Scientist: The target is a DUF3833 family protein from Sphingomonas: MRQIFATSALVALAGCTEVQLPATATASLDPIAFFTGSSHGDGQFHEVLSSPHGVQVDSSGRRLPDGGLLLTQRIAEEGKAPRTREWIMRPAGPGRFTGSLTEAVGPVELTVEGPRAEVRYAMKKGLKVTQELALQPDGMTVLNHLEVHKLGLRVAWLDETIRKERR

The starting antibody Fv, numbered sequentially along each chain, is: VH: EVQLVQSGAEVKKPGSSVKVSCKASGYTFTLEGFNWVRQAPGQGLEWMGEIDEFFGSTFYAQKFQGRVTITADKSTSTAYMELSSLRSEDTAVYYCARDDGFLSPGDFFFYWGQGTTVTVSS VL: DIQMTQSPSSLSASVGDRVTITCRISENSDLGLAWYQQKPGKAPKLLIYAAKNLVDGVPSRFSGSGSGTDFTLTISSLQPEDFATYYCQHAYDNRITFGQGTKLEIK

Folding the sequences together gives this model.
């Protein structure tokens, strides 16, 4: 009965252990193109020792003459006064962008790898921020996972869905 | 809604100490500190110091170093500012203040307590 | 120590006037510069943070501008409720300092 065991069980288990992306090509994330125009984000913000709360982000991106982007954002956190945030990003080599951000101390760096991007910057008082962006198959949605660390400990994180608006 | 409620007015003699409380309600500020700012009669605003509630780290303005002690009680969401060796020039309104969120590049005081008048007289 | 100087220290103006108040600071304050309004007997109220960002609910006649060490608060058309004392603040790297204030009075 080695035939039944070796043929059906091993092939089925071995062949199903690694998930592959669909055969359709996944477009690379072009952060300038995606964020040009209007977009809306909905997310949940988490702090250690606190209950999570809702966050909404309305973004308006305008191209700059050098191929960069000025992204103006209005951030509404549940229970807090809304804030305006400004993000400027400019090309800095293949798949690389550098810029500034309202809350950032020093440069903001964005690196693209296929449909994903990583953002890194520092904030006041030794806070370190990372974001993982993932373009979804529809080409109109980006998932954003943001983490804040202090002294090597994760102290806050945000899970956000960003949808590009068609006009 | 976030509120900062301070303890009541105090009259003190020179050489004594005062301890002012500030209770936050509406949510927990684990990433933002409690700040203390004072204003003498007819004068401007003067930052005294800050405590990071989560890590317990304190930062004091040089002018107050050695006389001011800022503490916090996480279980009650209350900060305290104690000023020792009081003098007549310490007569002022004392405010607690906080920023609104972690996505701030600086300490921008969106929330203020109502103020506590401390009068130092003999 | 951070040095901050507001100009002017006092100002008389009429309803409808355009008013500018300046703040000069000894270090770069692009990310840490704020403007507050304070009326007598009241706690200060934040108007503008990080040099140019208007707090939600603050009238659009208020604006902030400038960079580096020189910053400006502008009120495009004064209203009766705008007569108050205005403070700039540097609020960066645990080195929080207020300007000396600008008293805006009705003419």
């Amino acid at each position: 009965m080695r035939q039944i065991f070796a043929t059906s069980a091993l092939v089925a288990l071995a062949g199903c252990t690694e998930v592959q992306l669909p055969a359709t090509a996944t477009a690379s994330l072009d952060p300038i193109a995606f964020f040009t125009g209007s977009s809306h984000g909905d997310g949940q913000f988490h702090e250690v020792l606190s209950s999570p709360h809702g966050v909404q982000v309305d973004s308006s991106g305008r191209r700059l003459p050098d191929g960069g982007l000025l992204l103006t954002q209005r951030i509404a956190e549940e229970g807090k006064a809304p804030r305006t945030r400004e993000w400027i990003m400019r090309p800095a080599g293949p798949g690389r962008f550098t810029g500034s951000l309202t809350e950032a101390v020093g440069p903001v760096e964005l690196t693209v790898e296929g449909p994903r991007a990583e953002v890194r910057y520092a904030m006041k008082k030794g806070l370190k921020v990372t974001q993982e962006l993932a373009l979804q198959p529809d080409g109109m949605t980006v998932l954003n996972h943001l983490e804040v660390h202090k002294l090597g400990l994760r102290v806050a994180w945000l899970d956000e869905t960003i949808r590009k608006e068609r006009r | 809604e976030v509120q900062l409620v301070q303890s009541g007015a105090e009259v003190k003699k020179p050489g004594s100490s005062v301890k002012v409380s500030c209770k936050a309600s509406g949510y927990t500020f684990t990433l933002e500190g409690f700040n203390w700012v004072r204003q003498a009669p007819g004068q401007g605003l003067e930052w005294m110091g800050e405590i990071d509630e989560f890590f317990g780290s304190t930062f004091y303005a040089q002018k107050f170093q050695g006389r001011v002690t800022i503490t916090a009680d996480k279980s009650t969401s209350t900060a305290y500012m104690e000023l020792s060796s009081l003098r007549s020039e310490d007569t002022a309104v004392y405010y607690c203040a906080r920023d609104d969120g972690f996505l701030s590049p600086g300490d921008f005081f969106f929330y203020w307590g109502q103020g506590t008048t401390v009068t130092v007289s003999s | 120590d951070i040095q901050m100087t507001q100009s002017p220290s006092s100002l008389s103006a009429s309803v409808g006037d355009r008013v500018t108040i300046t703040c000069r600071i000894s270090e770069n304050s692009d990310l840490g510069l704020a403007w507050y309004q304070q009326k007598p007997g009241k706690a200060p109220k934040l108007l503008i943070y990080a040099a140019k960002n208007l707090v939600d609910g603050v009238p659009s006649r208020f604006s902030g501008s400038g960079s580096g060490t020189d910053f400006t608060l502008t009120i495009s058309s004064l209203q009766p409720e705008d007569f108050a004392t205005y403070y700039c603040q540097h609020a960066y790297d645990n080195r929080i300092t207020f300007g000396q204030g600008t008293k805006l009075e009705i003419k």

Colleague: All structures and binding effects here are computed rather than measured, so they may be mistaken.

Scientist: What does light A91D, in CDR-L3, do?

Colleague: Predicted binding is about the same. Unlike alanine, the aspartate forms a salt bridge with target Lys124, but heavy Glu32 loses its bridge to that lysine, so the changes may cancel. The starting design remains the parent sequence.

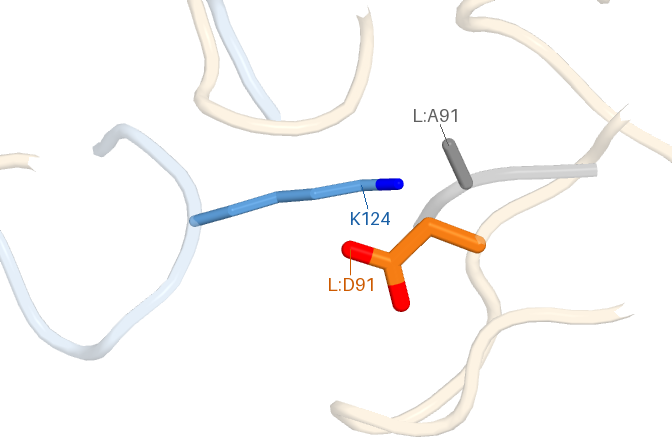
Light A91D beside target Lys124, with the old side chain gray, the new one orange and target residues blue. The close-ups each come from a single predicted structure, whose polar contacts are dashed; the text goes by what most predictions agree on, which may be fewer bonds.

Scientist: And heavy F102H, in CDR-H3?

Colleague: This variant is a poorer predicted binder. Phenylalanine rests against target Phe45, Met123 and Val148, whereas histidine only grazes target Glu77 and Lys80 in a shifted pose. That hydrophobic patch probably prefers the nonpolar ring.

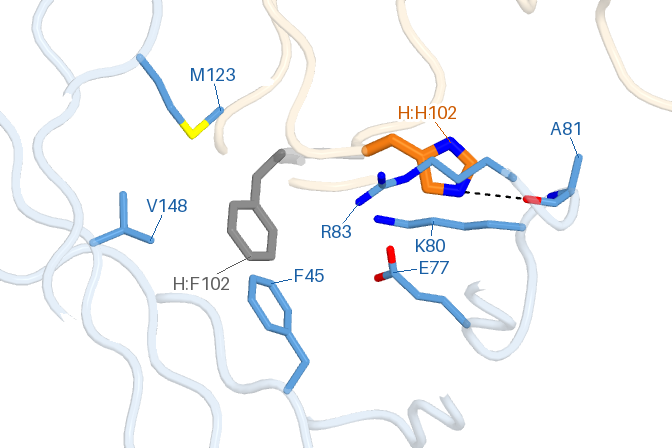
Heavy F102H with target Phe45, Met123 and Val148.

Scientist: What about heavy D100T+S104G in CDR-H3, with light Y49L in the framework?

Colleague: It ties with the parent sequence in silico. Heavy Thr100 keeps a hydrogen bond to the target Ala81 backbone but lets go of target Lys80, and heavy Gly104 has no lasting contact. Light Leu49 loses tyrosine's hold on target Arg83 and Thr84. New contacts from heavy Phe102 to target Ile75 and Glu77 may compensate.

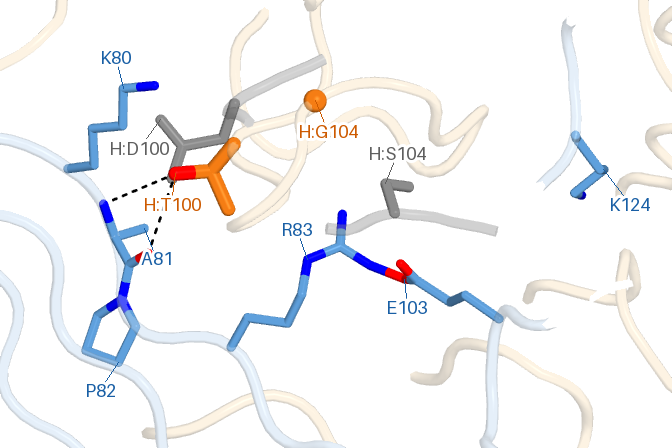
Heavy D100T+S104G with target Lys80, Ala81 and Arg83.

Scientist: How does heavy S104E fare with light L31I, in CDR-L1?

Colleague: The pair is predicted to bind more weakly. Light Ile31 reaches target Lys124, but the pose moves and heavy Glu32 and Asp99 lose their bridges to it. Heavy Glu104 lies near target Glu103, where repulsion is possible, though neither edit is isolated.

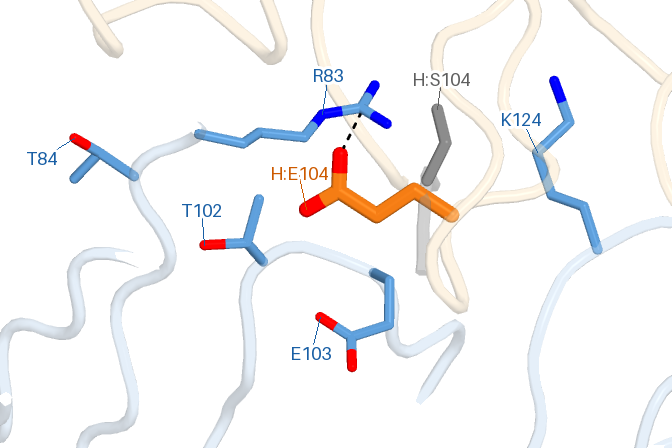
Heavy S104E with target Arg83, Thr102 and Glu103.

Scientist: What happens with heavy G101L, in CDR-H3?

Colleague: It is predicted to stabilize the complex and becomes the parent sequence. Glycine hardly meets the target, while leucine lies against target Lys124, Lys125 and Leu127, plausibly exploiting the lysines' hydrocarbon stems. The antibody also repositions, bringing heavy Phe29 onto target Phe45 and Glu47.

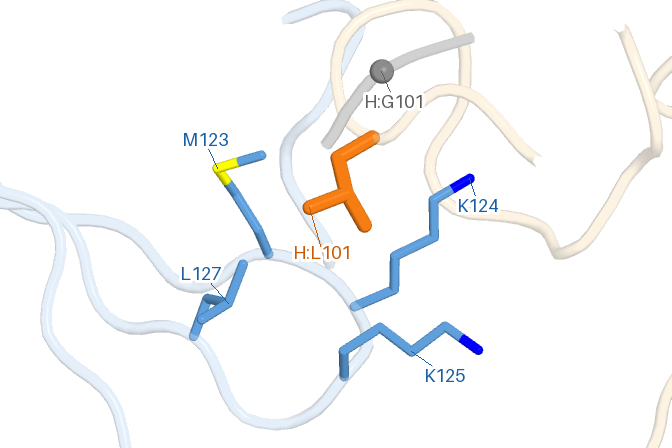
Heavy G101L with target Lys124, Lys125 and Leu127, the old binder overlaid on the new pose.

Scientist: And heavy T30L+D100G+P105A, spanning CDR-H1 and CDR-H3?

Colleague: By the model, this variant is far less likely to bind. Heavy Leu30 trades a side-chain hydrogen bond to target Glu47 for contact with target Leu49. Heavy Gly100 gives up a salt bridge to target Lys80, and heavy Ala105 meets target Glu103 instead of Val105. With the pose shifting too, no single edit can be blamed.

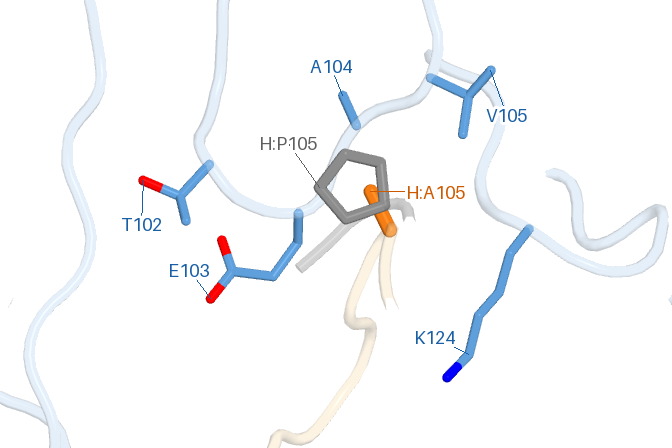
Heavy P105A with target Glu103, Ala104 and Val105.

Scientist: What about heavy Y27N+L101E+S104E, in the same loops?

Colleague: It underperforms badly in silico. Heavy Asn27 loses the ring's packing against target Phe45, His53, Gly79 and Lys80. Heavy Glu101 exchanges leucine's packing for a bridge to target Lys80, but sits near the like charge of target Glu77. Heavy Glu104 keeps serine's backbone hydrogen bond to target Lys124.

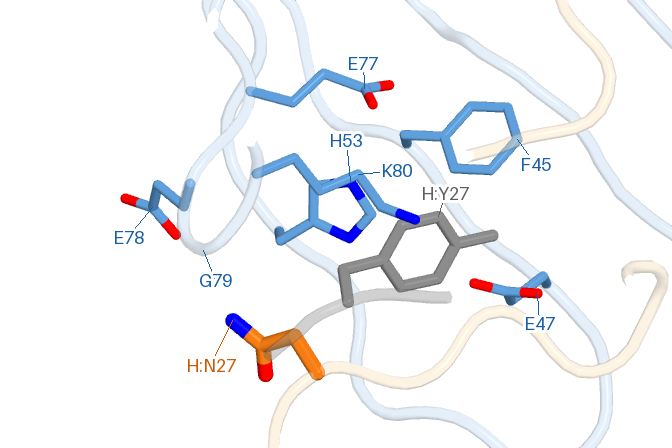
Heavy Y27N with target Phe45, His53, Gly79 and Lys80.

Scientist: And heavy S104G alone?

Colleague: Predicted binding is essentially unchanged, and the parent sequence stays. The hydrogen bond to target Lys124 survives, presumably because it needs only the backbone.

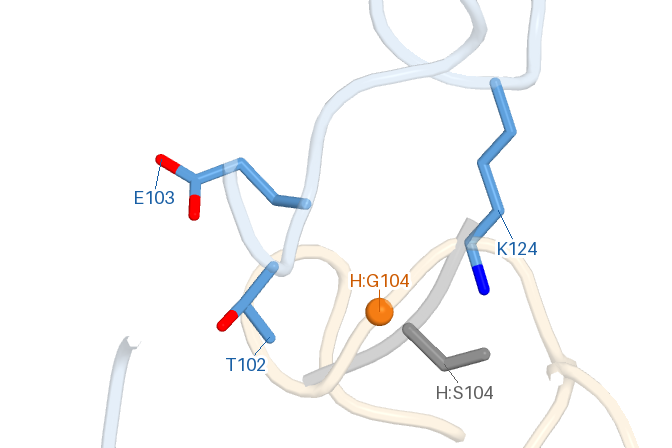
Heavy S104G with target Thr102, Glu103 and Lys124.

Scientist: What does heavy F29Y+T30L do in CDR-H1?

Colleague: It gives a better predicted binder, and both edits are carried forward. Heavy Tyr29 still lies against target Phe45 and Glu47 and adds a hydrogen bond to target Glu77, as a hydroxyl allows. Heavy Leu30 keeps the backbone bond to target Glu47 and gains nonpolar contact with target Leu49. Either or both could be responsible.

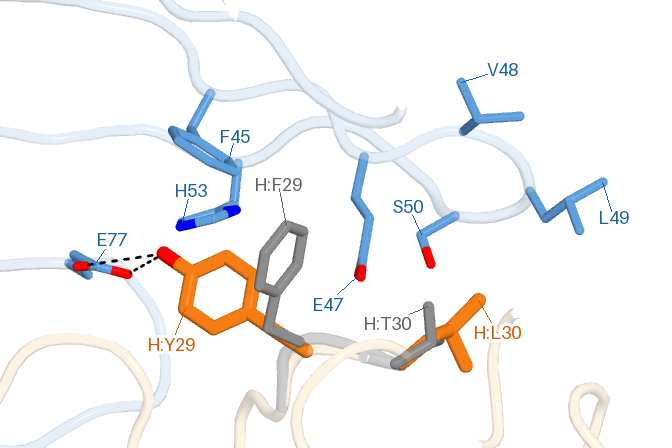
Heavy F29Y+T30L with target Phe45, Glu47, Leu49 and Glu77.

Scientist: How about heavy D100Y?

Colleague: It is predicted to destabilize the complex. Tyrosine covers target Lys80, Ala81 and Arg83 and bonds to the Ala81 backbone. That apparently fails to repay the loss of aspartate's salt bridge to target Lys80 and backbone bond to target Lys124.

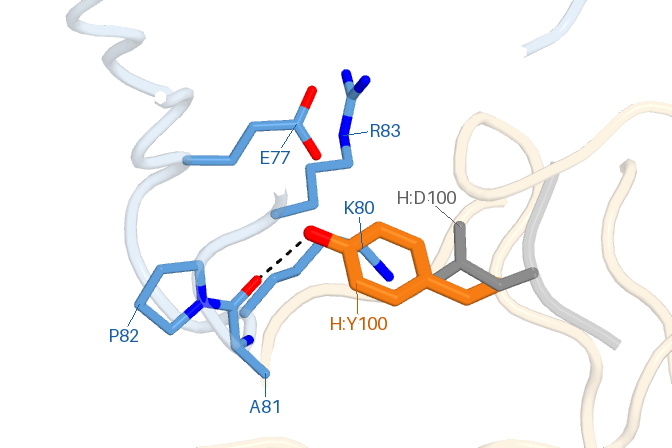
Heavy D100Y with target Lys80, Ala81 and Arg83.

Scientist: And heavy Y27L+F102L+Y111R, across CDR-H1 and CDR-H3?

Colleague: Much weaker binding is predicted. Heavy Leu27 loses target Lys80, heavy Leu102 retains only target Phe45, and heavy Arg111 stays peripheral, like the tyrosine it replaces. The pose changes, and heavy Tyr29 loses its bond to target Glu77. The leucines may be too small to replace the rings.

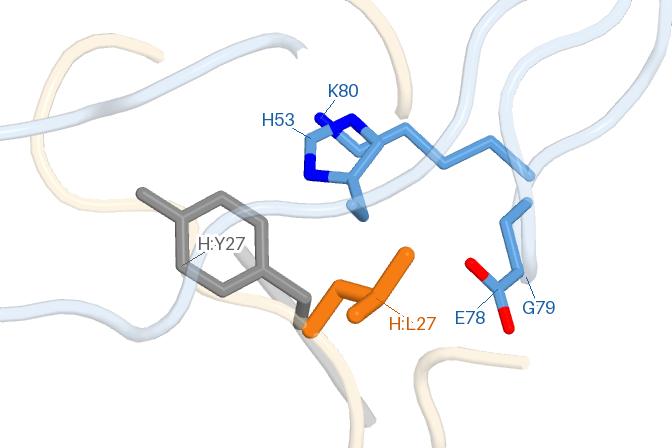
Heavy Y27L with target His53, Gly79 and Lys80, the old binder overlaid on the new pose.

Scientist: What about heavy E50P+D52R+F102R, in CDR-H2 and CDR-H3?

Colleague: This is a far poorer predicted binder, with no reliable pose from which to read contacts. In the parent sequence, heavy Glu50 skims target Lys125, heavy Asp52 pairs with target Lys150, and heavy Phe102 sits against target Phe45 and Met123. Arginines plausibly suit neither the lysine nor the hydrophobic patch.

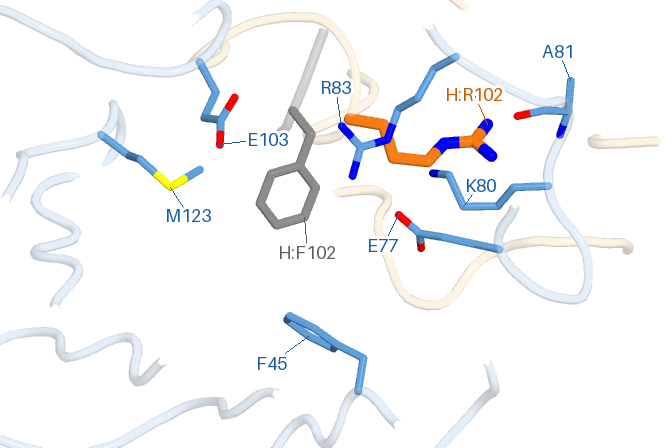
Heavy F102R with target Phe45, Arg83 and Met123, the variant overlaid on the earlier pose.

Scientist: What does heavy D107N do in CDR-H3?

Colleague: The variant performs about equally in silico and is not kept. Neutral asparagine loses the salt bridge to target Lys125, suggesting that this bridge is dispensable here.

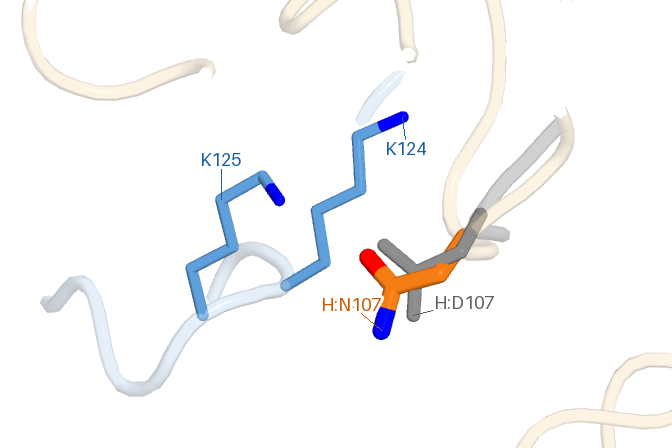
Heavy D107N with target Lys124 and Lys125.

Scientist: And heavy P105V?

Colleague: The model makes it less likely to bind. Valine touches target Glu103 and Ala104 as well as proline's partner, target Val105, so the local contacts don't explain the result. Proline's rigidity may help shape the loop.

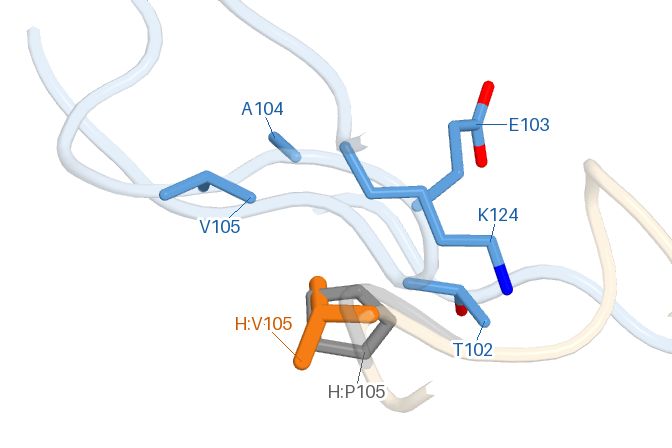
Heavy P105V with target Glu103, Ala104 and Val105.

Scientist: How does heavy E32Q+L101I+Y111S, in CDR-H1 and CDR-H3, compare?

Colleague: It underperforms in silico. Heavy Ile101 packs much like leucine, against target Met123 and Leu127, while heavy positions 32 and 111 lose only marginal contacts. Heavy Tyr27 loses its backbone bond to target Gly79, but no cause stands out.

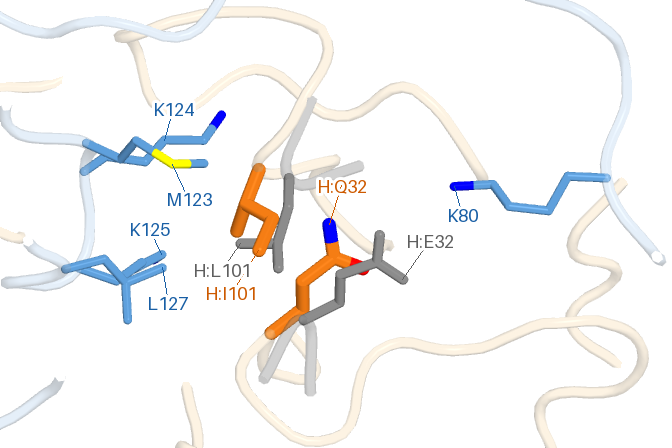
Heavy E32Q+L101I with target Lys80, Met123 and Leu127.

Scientist: What about heavy D52S+L103I, in CDR-H2 and CDR-H3?

Colleague: The pair is predicted to destabilize the complex greatly. Heavy Ser52 lacks the charge for the bridge to target Lys150, and heavy Ile103, branched nearer the backbone, loses leucine's packing against target Arg83. Either loss could matter.

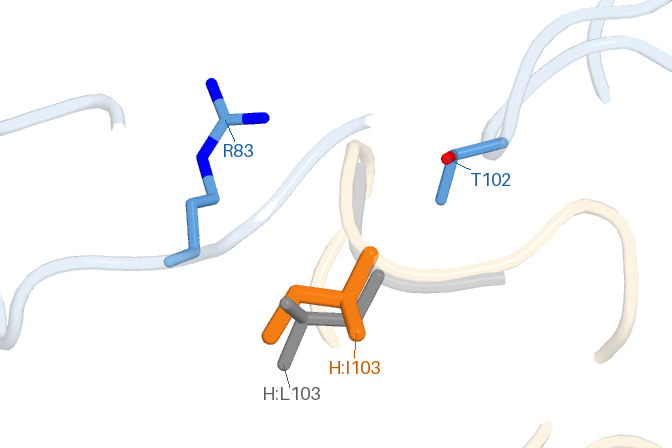
Heavy L103I with target Arg83 and Thr102.

Scientist: And heavy D99E+D100Y+S104G, all in CDR-H3?

Colleague: This variant is predicted to bind more tightly and becomes the parent sequence. The longer heavy Glu99 bridges to target Lys125 as well as Lys124. Heavy Tyr100 again covers target Lys80, Ala81 and Arg83, while heavy Gly104 loses the backbone bond to target Lys124. Alone, D100Y underperforms and S104G is neutral in an earlier parent sequence, so the gain may come from D99E or from the combination.

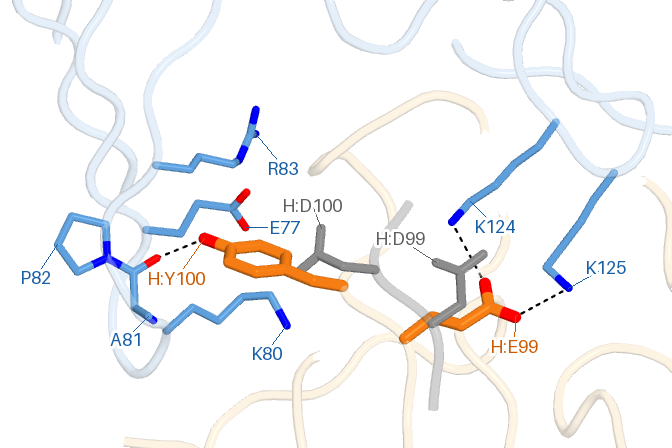
Heavy D99E+D100Y with target Lys80, Arg83, Lys124 and Lys125.

Scientist: Which design is best overall?

Colleague: The one carrying heavy F29Y+T30L+D99E+D100Y+G101L+S104G, a far better predicted binder than the start, with a confidently modelled interface: VH: EVQLVQSGAEVKKPGSSVKVSCKASGYTYLLEGFNWVRQAPGQGLEWMGEIDEFFGSTFYAQKFQGRVTITADKSTSTAYMELSSLRSEDTAVYYCAREYLFLGPGDFFFYWGQGTTVTVSS VL: DIQMTQSPSSLSASVGDRVTITCRISENSDLGLAWYQQKPGKAPKLLIYAAKNLVDGVPSRFSGSGSGTDFTLTISSLQPEDFATYYCQHAYDNRITFGQGTKLEIK

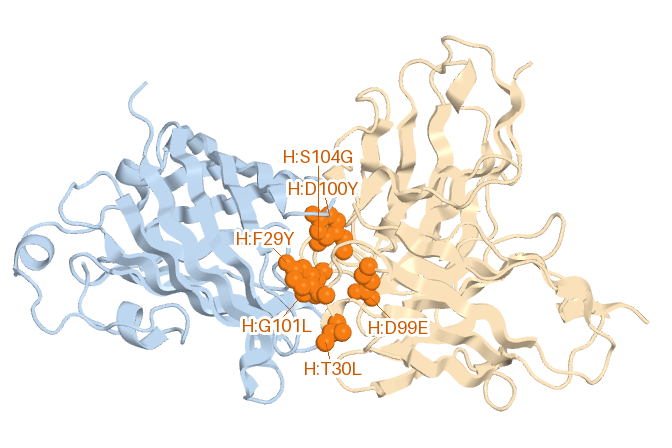
The final complex, with the target pale blue, the binder pale orange and side chains that differ from the start as orange spheres.

Scientist: So what does this target want from a binder?

Colleague: The predictions favor heavy-chain rings and leucines, flanked by acids. Heavy Tyr27 and Tyr29 pack and hydrogen-bond around target His53, heavy Leu30 lies against target Glu47, heavy Leu101 meets target Met123, and heavy Phe102 covers target Phe45 and Met123. Acids at heavy 52 and 99 pair with target Lys150, Lys124 and Lys125, whereas the charge at heavy 107 seems optional. Tyrosine at heavy 100 is favored only alongside other edits.

They also favor keeping heavy Pro105 over valine and avoiding histidine at heavy 102. Less certainly, because those edits come in groups, they argue against shrinking the rings at heavy 27 and 102, removing the acid at heavy 52, or placing glutamate at heavy 101 or 104, near the target's own acids.